# Substitutions in a minibinder against PBS lyase

Target, a PBS lyase from Pseudomonadota: MKMLESDINDLLDKLDGLGSDQEFYAARELGKLGDKLPTLLLKKYQTSRKWQARCSCVFHSIRFARVVDEAVQLGVQALSDKSKVVRYRACMLLACSLNANALSALKELEANATDTETRANAHAAIDAIEHQNSNYFVDRTHSGKVKLEFD

Starting binder, 93 residues: RTIVLGSIDMIELMTDEELLDLLRDSLRRIAEILGEPRPGAFVTVAVEAPNLSEPYRESKPIEDLFDEPLLDAVADEFLVAIRQFIRRIRASQ

This is the structural model for those sequences.
């Protein structure tokens, strides 16, 4: 299925970071674009004035972080966001990417960030990448995790 | 597909009642996601730790999640399994 550029732009406008049914419907429809989606989310991130919209762009890029370079580029740019919530999501995205190319930017963030939360989140993302285990972003003491698996 | 219940450190701090509530809620969510029983399919609790080459696992039939008394039994059994697995992990650290 091919979407018109105007349809794509209308769906992107619905990524407002408010967690609405409309946002998640739009994300599902945009998901049909596959690996082309992160480039569009990167552009939307760069032009969005509201932190919630920027956060939405980062959040919906996470699932591509291991396979699409533009998702990692978005994560790296978002490390410098003025919103600590956007910076948190960026750290999460980069942890999920397990991409060592993000380490220098994360280390710079950890060293320079003035708030404790951002430094801790950067540290955890570094730890996850260095151990090649994205779970360490959540399980920061490396104690292990308990999960349910199902088909 | 997976639902992460928490880190081992978090789970150890939970009372049995808290962990049981988490298990019930998560198992109900799985039943809701699946929508109907799937014969021959399983739900599995897995406990991973850095000192294990592979996780400890315990499995129950997915159809048990669609009958409330059986779901409660699965939650009880998974609680016991989780506590035993964590004890084994701690003994080996």
């Amino acid at each position: 299925m091919k979407m018109l550029e105007s349809d794509i732009n209308d769906l992107l406008d619905k990524l407002d970071g408010l967690g609405s049914d409309q946002e998640f419907y739009a994300a599902r429809e945009l998901g049909k674009l596959g690996d082309k989606l992160p480039t569009l989310l990167l552009k939307k991130y760069q032009t969005s004035r509201k932190w919630q919209a920027r956060c939405s762009c980062v959040f919906h890029s996470i699932r591509f972080a291991r396979v699409v370079d533009e998702a990692v580029q978005l994560g790296v740019q978002a490390l410098s966001d003025k919103s600590k919530v956007v910076r948190y999501r960026a750290c999460m995205l980069l942890a999920c990417s397990l991409n060592a190319n993000a380490l220098s930017a994360l280390k710079e963030l950890e060293a320079n960030a003035t708030d404790t939360e951002t430094r801790a989140n950067a540290h955890a993302a570094i730890d996850a990448i260095e151990h090649q285990n994205s779970n360490y972003f959540v399980d920061r003491t490396h104690s292990g995790k308990v999960k349910l698996e199902f088909d | 597909r997976t639902i992460v219940l928490g880190s081992i450190d978090m789970i150890e701090l939970m009372t049995d009642e808290e962990l049981l509530d988490l298990l019930r809620d998560s198992l109900r969510r799985i039943a809701e996601i699946l929508g109907e029983p799937r014969p021959g399919a399983f739900v599995t609790v897995a406990v991973e730790a850095p000192n294990l080459s592979e996780p400890y696992r315990e499995s129950k039939p997915i159809e048990d999640l669609f009958d409330e008394p059986l779901l409660d039994a699965v939650a009880d059994e998974f609680l016991v399994a989780i506590r035993q697995f964590i004890r084994r992990i701690r003994a080996s650290q």

The site centres on the target's C-terminal strand, Lys145 to Phe150, with a loop and helices nearby. Binder strands 1 and 2 pair with it from either side, and nonpolar binder side chains surround the target's Val146, Leu148 and Phe150.

All structures and effects on binding described here are computed, not measured. Each step modifies the parent sequence, meaning the best design so far.

## Step 1

Comment on whether T44S/A46S/A49Y favours or disfavours binding to the target.

Prediction: It does neither.

On binder strand 2, both serines keep the backbone hydrogen bonds to the target's Glu149 and Lys147, although side-chain packing on Lys147 is lost at position 46. The bulky loop residue Tyr49 reaches the target's Asn135, Tyr136, Asp139 and Gly144, while binder Ile8 and Asp9 lose contacts. Gains and losses may cancel. The parent sequence stays.

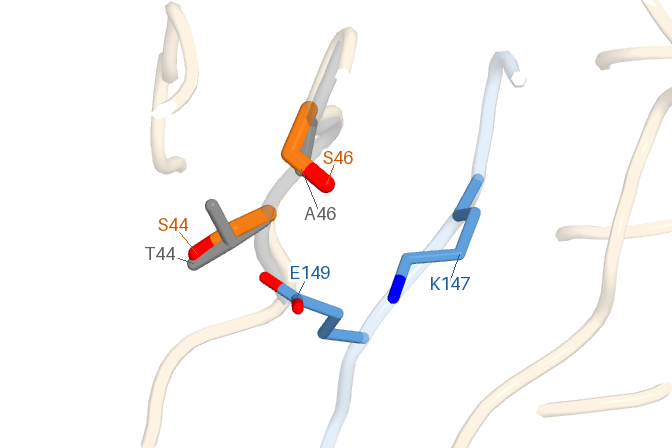
T44S and A46S near target Lys147 and Glu149, with old side chains gray, new ones orange and target residues blue. Dashes in these pictures mark polar contacts in a single prediction; the description keeps to bonds found in a majority of the models.

## Step 2

Does L13A/F42R render the binder less effective at binding the target?

Prediction: No, more effective.

Position 13, in helix 1, has no stable target contact before or after, and position 42, on strand 2, only grazes the target's Glu149 to Asp151. Binder Val4 gains packing on target Lys145, but the contacts offer no clear explanation. Both substitutions enter the parent sequence.

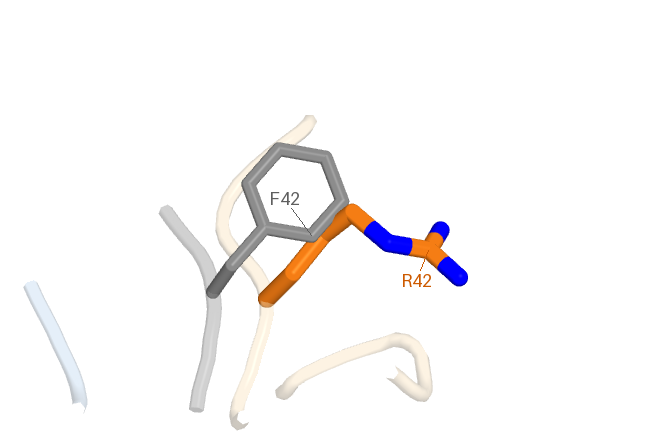
F42R, with no target residue close enough to draw.

## Step 3

Does the T2E variant lose affinity for the target?

Prediction: No, affinity is preserved.

On binder strand 1, Glu2 packs on target Lys147 as threonine does and adds a salt bridge to it. However, it also lies near the negative target Glu149, and binder Glu48 stops packing on Lys147. These costs plausibly offset the attraction. The parent sequence is unchanged.

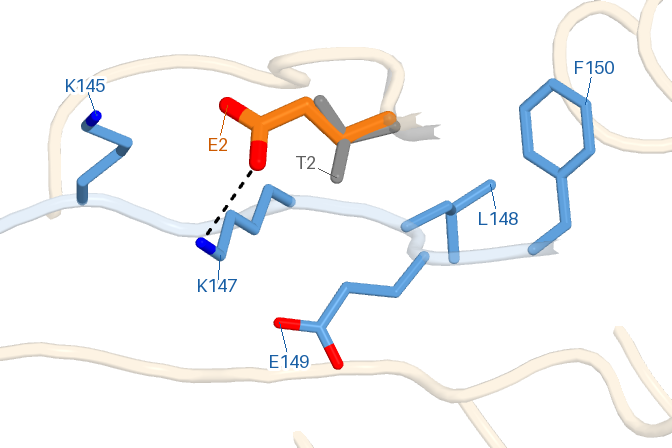
T2E beside target Lys145, Lys147, Leu148, Glu149 and Phe150.

## Step 4

Comment on whether I3T/V4Y favours or disfavours binding to the target.

Prediction: Binding is essentially unchanged.

The smaller, polar Thr3 keeps strand 1's backbone bond to target Leu148 but gives up packing on Phe150. Its neighbour Tyr4 retains packing on target Lys145 and adds packing and a hydrogen bond with Asn135, perhaps compensating. Neither substitution is kept.

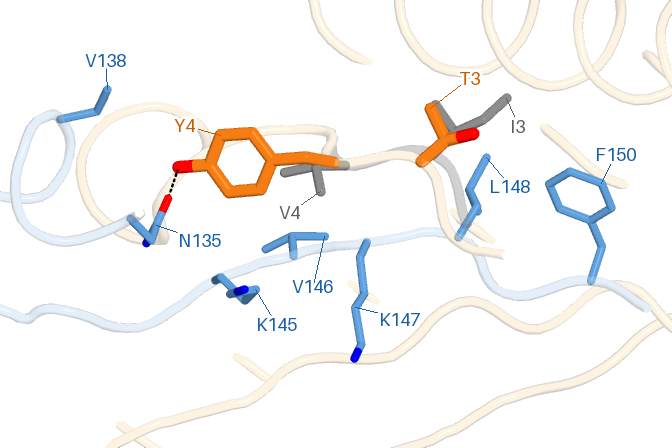
I3T/V4Y near target Asn135, Val138, Lys145, Leu148 and Phe150.

## Step 5

Does E58K render the binder less effective at binding the target?

Prediction: No; about equally effective.

Position 58, on binder strand 3, makes no lasting target contact with either charge, which probably explains why the reversal matters little. The parent sequence keeps Glu58.

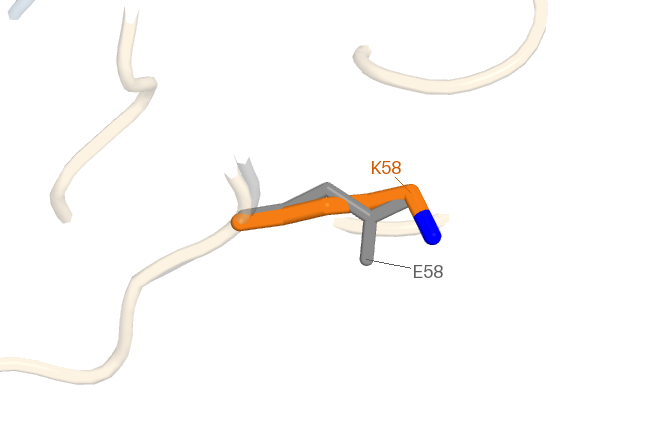
E58K, with no target residue within drawing range.

## Step 6

Does the T2E/E18Q variant lose affinity for the target?

Prediction: No, it gains affinity.

Binder Glu2 again bridges to target Lys147 while lying near Glu149. In helix 2, Glu18 has no stable contact, whereas Gln18 hydrogen-bonds to the backbone of target Arg63; an amide can donate a hydrogen bond, which a carboxylate cannot. Binder Asp9 gains a hydrogen bond to target Tyr88 and a salt bridge with Arg89, and binder Val4 bonds to Asn135, while Ser7 and Ile8 lose some loop contacts.

Since T2E alone is neutral on the same parent, E18Q appears to make the difference, at least alongside Glu2. Both are carried forward.

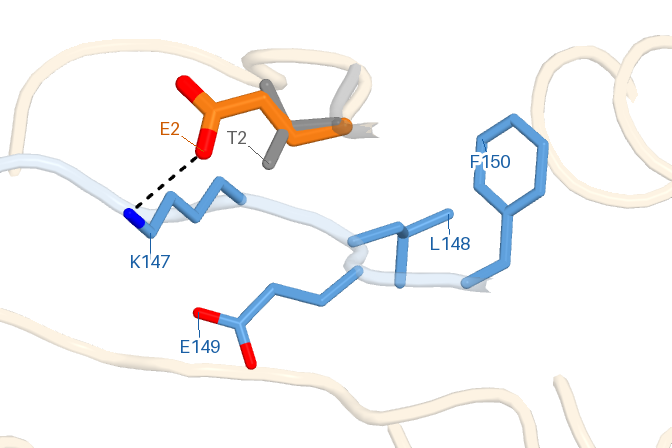
T2E beside target Lys147, Leu148, Glu149 and Phe150.

## Step 7

Comment on whether S7Q/A13V/E48H favours or disfavours binding to the target.

Prediction: It strongly disfavours binding.

In the parent, Ser7 on strand 1 packs on target Val138, and Ala13 now rests on target Phe59 and Ile62 and bonds to Arg63. The larger Gln7 and Val13 lose these contacts, suggesting that space is tight. His48 keeps strand 2's backbone pairing but loses the salt bridge with target Lys147. Binder Asp9 also releases Tyr88 and Arg89. The individual costs cannot be separated, and the variant is dropped.

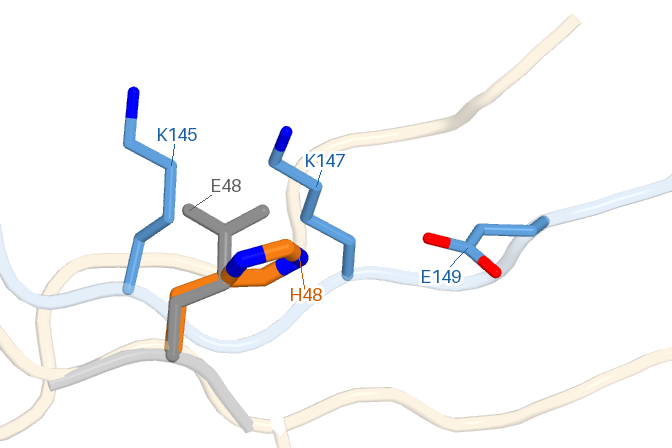
E48H near target Lys145, Lys147 and Glu149.

## Step 8

Does R1F/E12Q/I62L render the binder less effective at binding the target?

Prediction: Yes, much less effective.

At the start of strand 1, Phe1 still pairs with and packs on target Phe150, but lacks Arg1's hydrogen bond to the Asp151 backbone. Binder positions 12 (helix 1) and 62 (helix 3) lose only marginal contacts. Binder Asp9 again parts from target Tyr88 and Arg89, so a shift of helix 1 may contribute. The parent sequence stands.

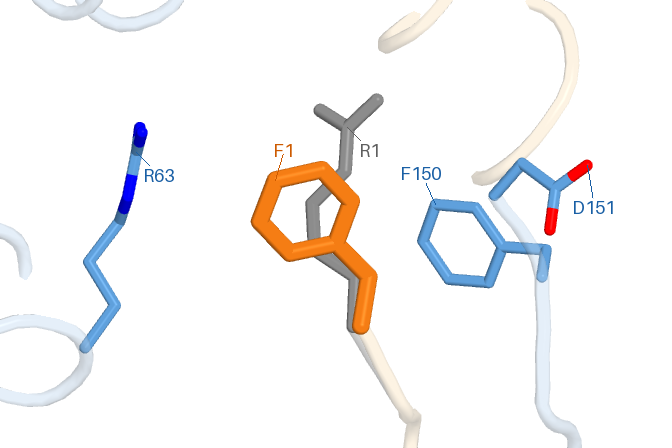
R1F near target Arg63, Phe150 and Asp151.

## Step 9

Does the M10F/R42K/R57L variant lose affinity for the target?

Prediction: Yes, a great deal of affinity is lost.

Met10, in binder helix 1, nestles among the target's Met92, Cys96, Phe137 and Val138. Phe10 holds none of these contacts, perhaps because a rigid ring cannot adapt as methionine does. Leu57, on strand 3, forfeits the salt bridge with target Glu149, while Lys42 remains peripheral. Binder Asp9 loses its Tyr88 and Arg89 contacts too. Several causes are possible, and nothing is retained.

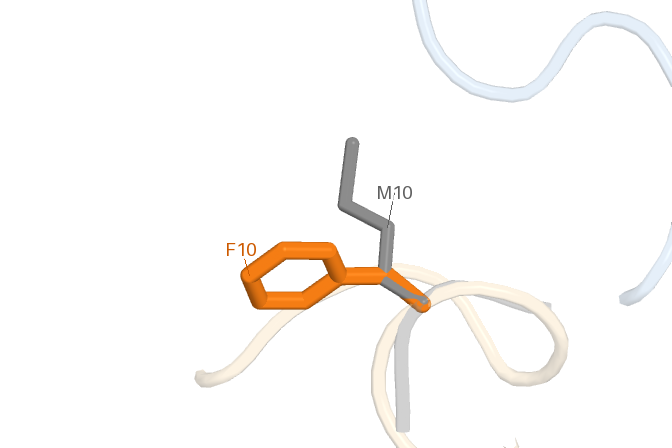
M10F, with no target residue near enough to show.

## Step 10

Comment on whether I3M/V43T favours or disfavours binding to the target.

Prediction: It disfavours binding severely.

The variant has no reliably modelled position on the target, so its contacts cannot be read. In the parent, binder Ile3 pairs with target Leu148 and packs on Phe150, while Val43, on strand 2, only brushes the target. The substitutions might disturb the binder's strands or core, but step 4 shows that Ile3 is not indispensable. The parent sequence remains.

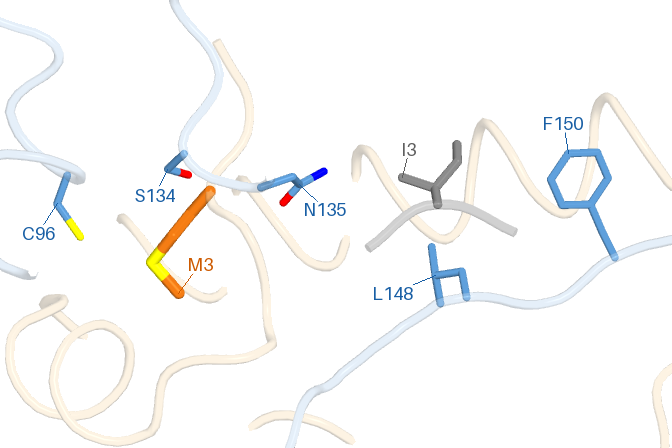
I3M, overlaid on the parent's pose, near target Cys96, Ser134, Asn135, Leu148 and Phe150.

## Step 11

Does I8D render the binder less effective at binding the target?

Prediction: No, it becomes more effective.

At the start of helix 1, Asp8 keeps isoleucine's backbone bond and packing with target Gly144 and adds a side-chain hydrogen bond to that residue's backbone. A short polar group seems to suit this loop, and aspartate is generally favourable at a helix's N-terminal end. Binder Glu12 also gains packing on target Phe24, and binder Arg87 a salt bridge with target Asp21. I8D joins the parent sequence.

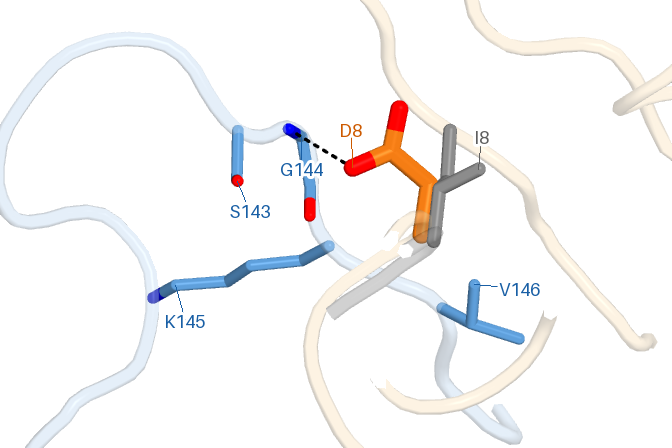
I8D beside target Ser143, Gly144, Lys145 and Val146.

## Step 12

Does the K60R/I62A variant lose affinity for the target?

Prediction: Yes, the loss is large.

Binder position 60, on strand 3, has no stable target contact either way, and Ala62 loses only a glancing contact with target Phe150. The interface contacts do not explain the result. Binder Ile62 may support the fold, since step 8 also replaces it, but neither step isolates it. Both substitutions are discarded.

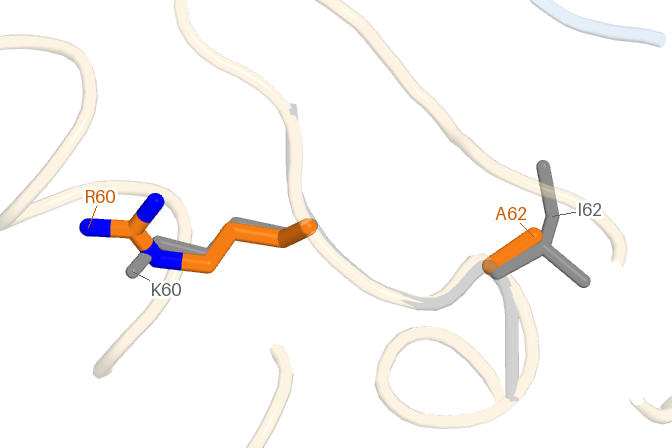
K60R/I62A, with no target residue close enough to draw.

## Step 13

Comment on whether D9L favours or disfavours binding to the target.

Prediction: It strongly disfavours binding.

Asp9, in binder helix 1, hydrogen-bonds to target Tyr88 and Ser143, forms a salt bridge with Arg89 and packs on Met92. Leucine packs on Phe59, Tyr88, Met92 and Ser143 but cannot make those polar interactions. Binder Gln18 also loses its bond to Arg63. This lone substitution suggests that extra packing cannot replace the carboxylate here. Asp9 stays.

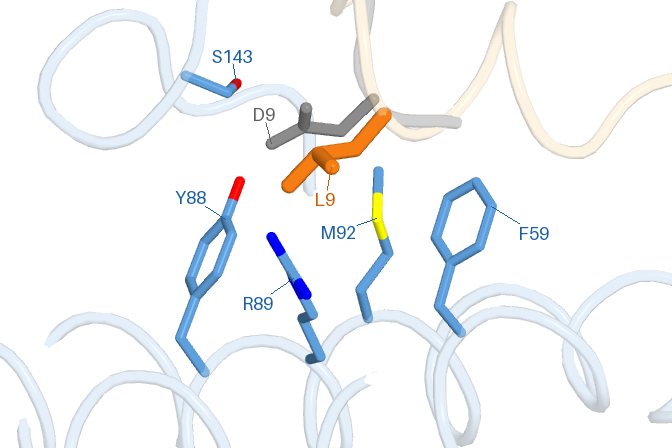
D9L among target Phe59, Tyr88, Arg89, Met92 and Ser143.

## Step 14

Does D8I/L27F render the binder less effective at binding the target?

Prediction: Yes, far less effective.

Restoring binder Ile8 adds a backbone bond to target Ser143 but removes the side-chain bond to Gly144, and binder Arg87 loses its salt bridge with Asp21. In helix 2, Phe27 packs on target Leu148 just as leucine does. Given step 11, the reversal at position 8 is the likelier cause. The parent sequence is retained.

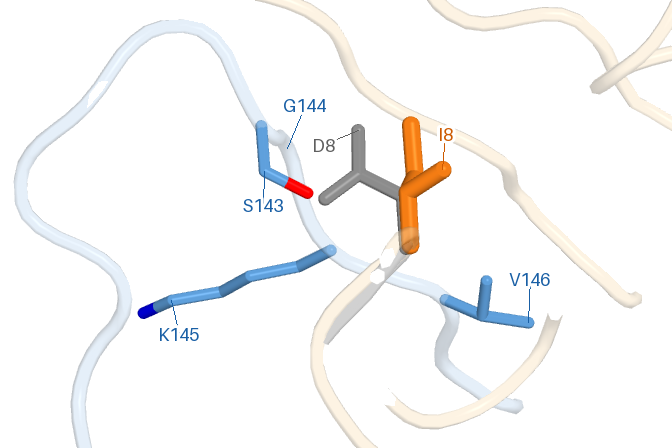
D8I beside target Ser143, Gly144, Lys145 and Val146.

## Step 15

Does the I11V/L27F/V80P variant lose affinity for the target?

Prediction: No, affinity rises.

Binder Val11, in helix 1, keeps the packing on target Val146, and Phe27 keeps that on Leu148. Position 80, in helix 4, has no stable target contact before or after. Binder Ile3 regains packing on target Phe150, as it also does in step 14. Nonpolar packing around the strand may improve, although no single substitution can be credited. Phe27 is evidently tolerated in this combination, and all three are adopted.

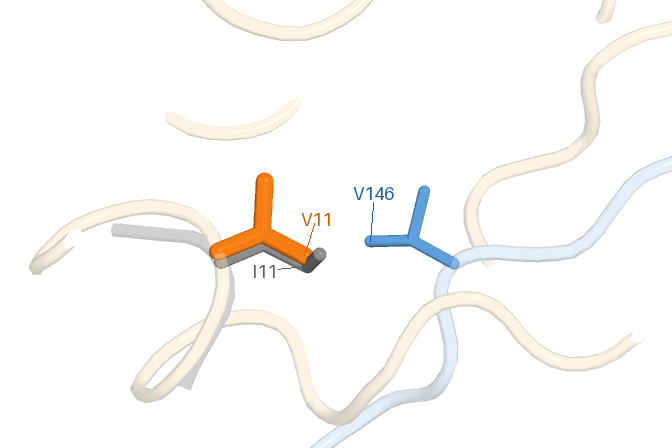
I11V beside target Val146.

## Step 16

Comment on whether I3T/S7E/I30T favours or disfavours binding to the target.

Prediction: It disfavours binding heavily.

No dependable bound arrangement emerges. In the parent, binder Ile3 and Ile30 (helix 2) both pack on target Phe150, Ile30 also covers Leu148, and Ser7 lies against Val138. Two threonines would thin this nonpolar cover, while glutamate would bring bulk and charge beside a valine. I3T is tolerated alongside V4Y in step 4, so the other substitutions, or the combination, may be responsible. The variant is not kept.

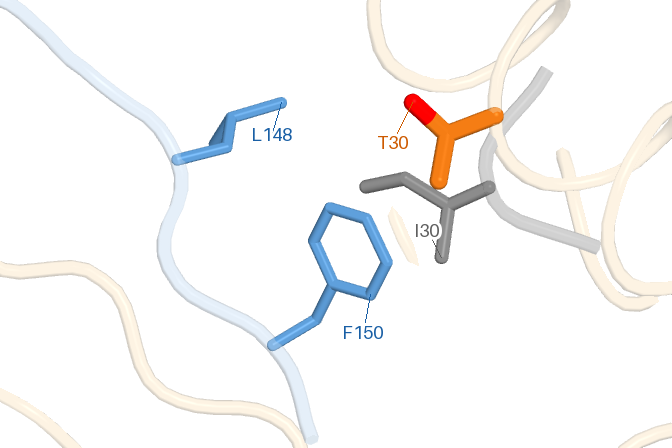
I30T, overlaid on the parent's pose, near target Leu148 and Phe150.

## The resulting design

The best design comes from step 15 and carries T2E/I8D/I11V/L13A/E18Q/L27F/F42R/V80P. It has a confidently modelled interface and is predicted to bind far better than the starting binder.

Final sequence: REIVLGSDDMVEAMTDEQLLDLLRDSFRRIAEILGEPRPGARVTVAVEAPNLSEPYRESKPIEDLFDEPLLDAVADEFLPAIRQFIRRIRASQ

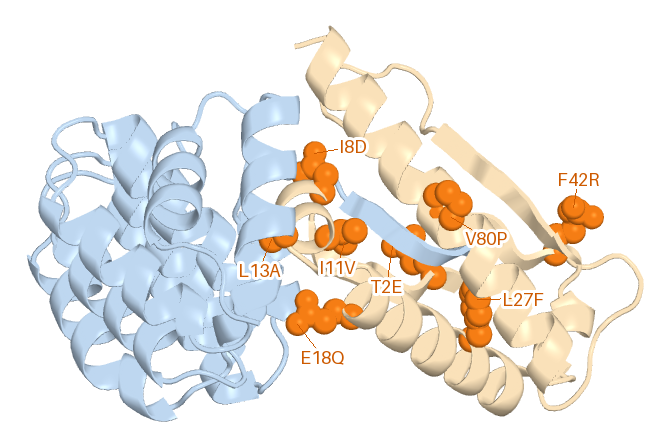
The whole final complex, with the target pale blue, the binder pale orange and side chains that differ from the start as orange spheres.

## What the target asks of a binder

The predictions favour backbone pairing along both sides of the target's terminal strand, with nonpolar cover over Val146, Leu148 and Phe150. Binder positions 3, 5, 11, 27, 30, 33, 34, 45, 47, 78 and 82 supply that cover. Complementary charges accompany it: binder Glu48 meets target Lys147, and binder Arg57 meets Glu149.

They also favour a helix 1 fitted to the neighbouring loop and helices. The clearest evidence supports aspartate at binder position 8, bonding to target Gly144, and at position 9, facing Arg89. In helix 2, Gln18 appears to help by bonding to the Arg63 backbone. Combined substitutions suggest, less firmly, small residues at binder positions 7 and 13 and flexible methionine at 10.

The predictions argue against replacing either aspartate with a branched nonpolar residue, and more tentatively against weakening the nonpolar cover, removing the salt bridges or changing binder Ile62. An added salt bridge, as at position 2, may bring no gain by itself when a like charge lies next to it.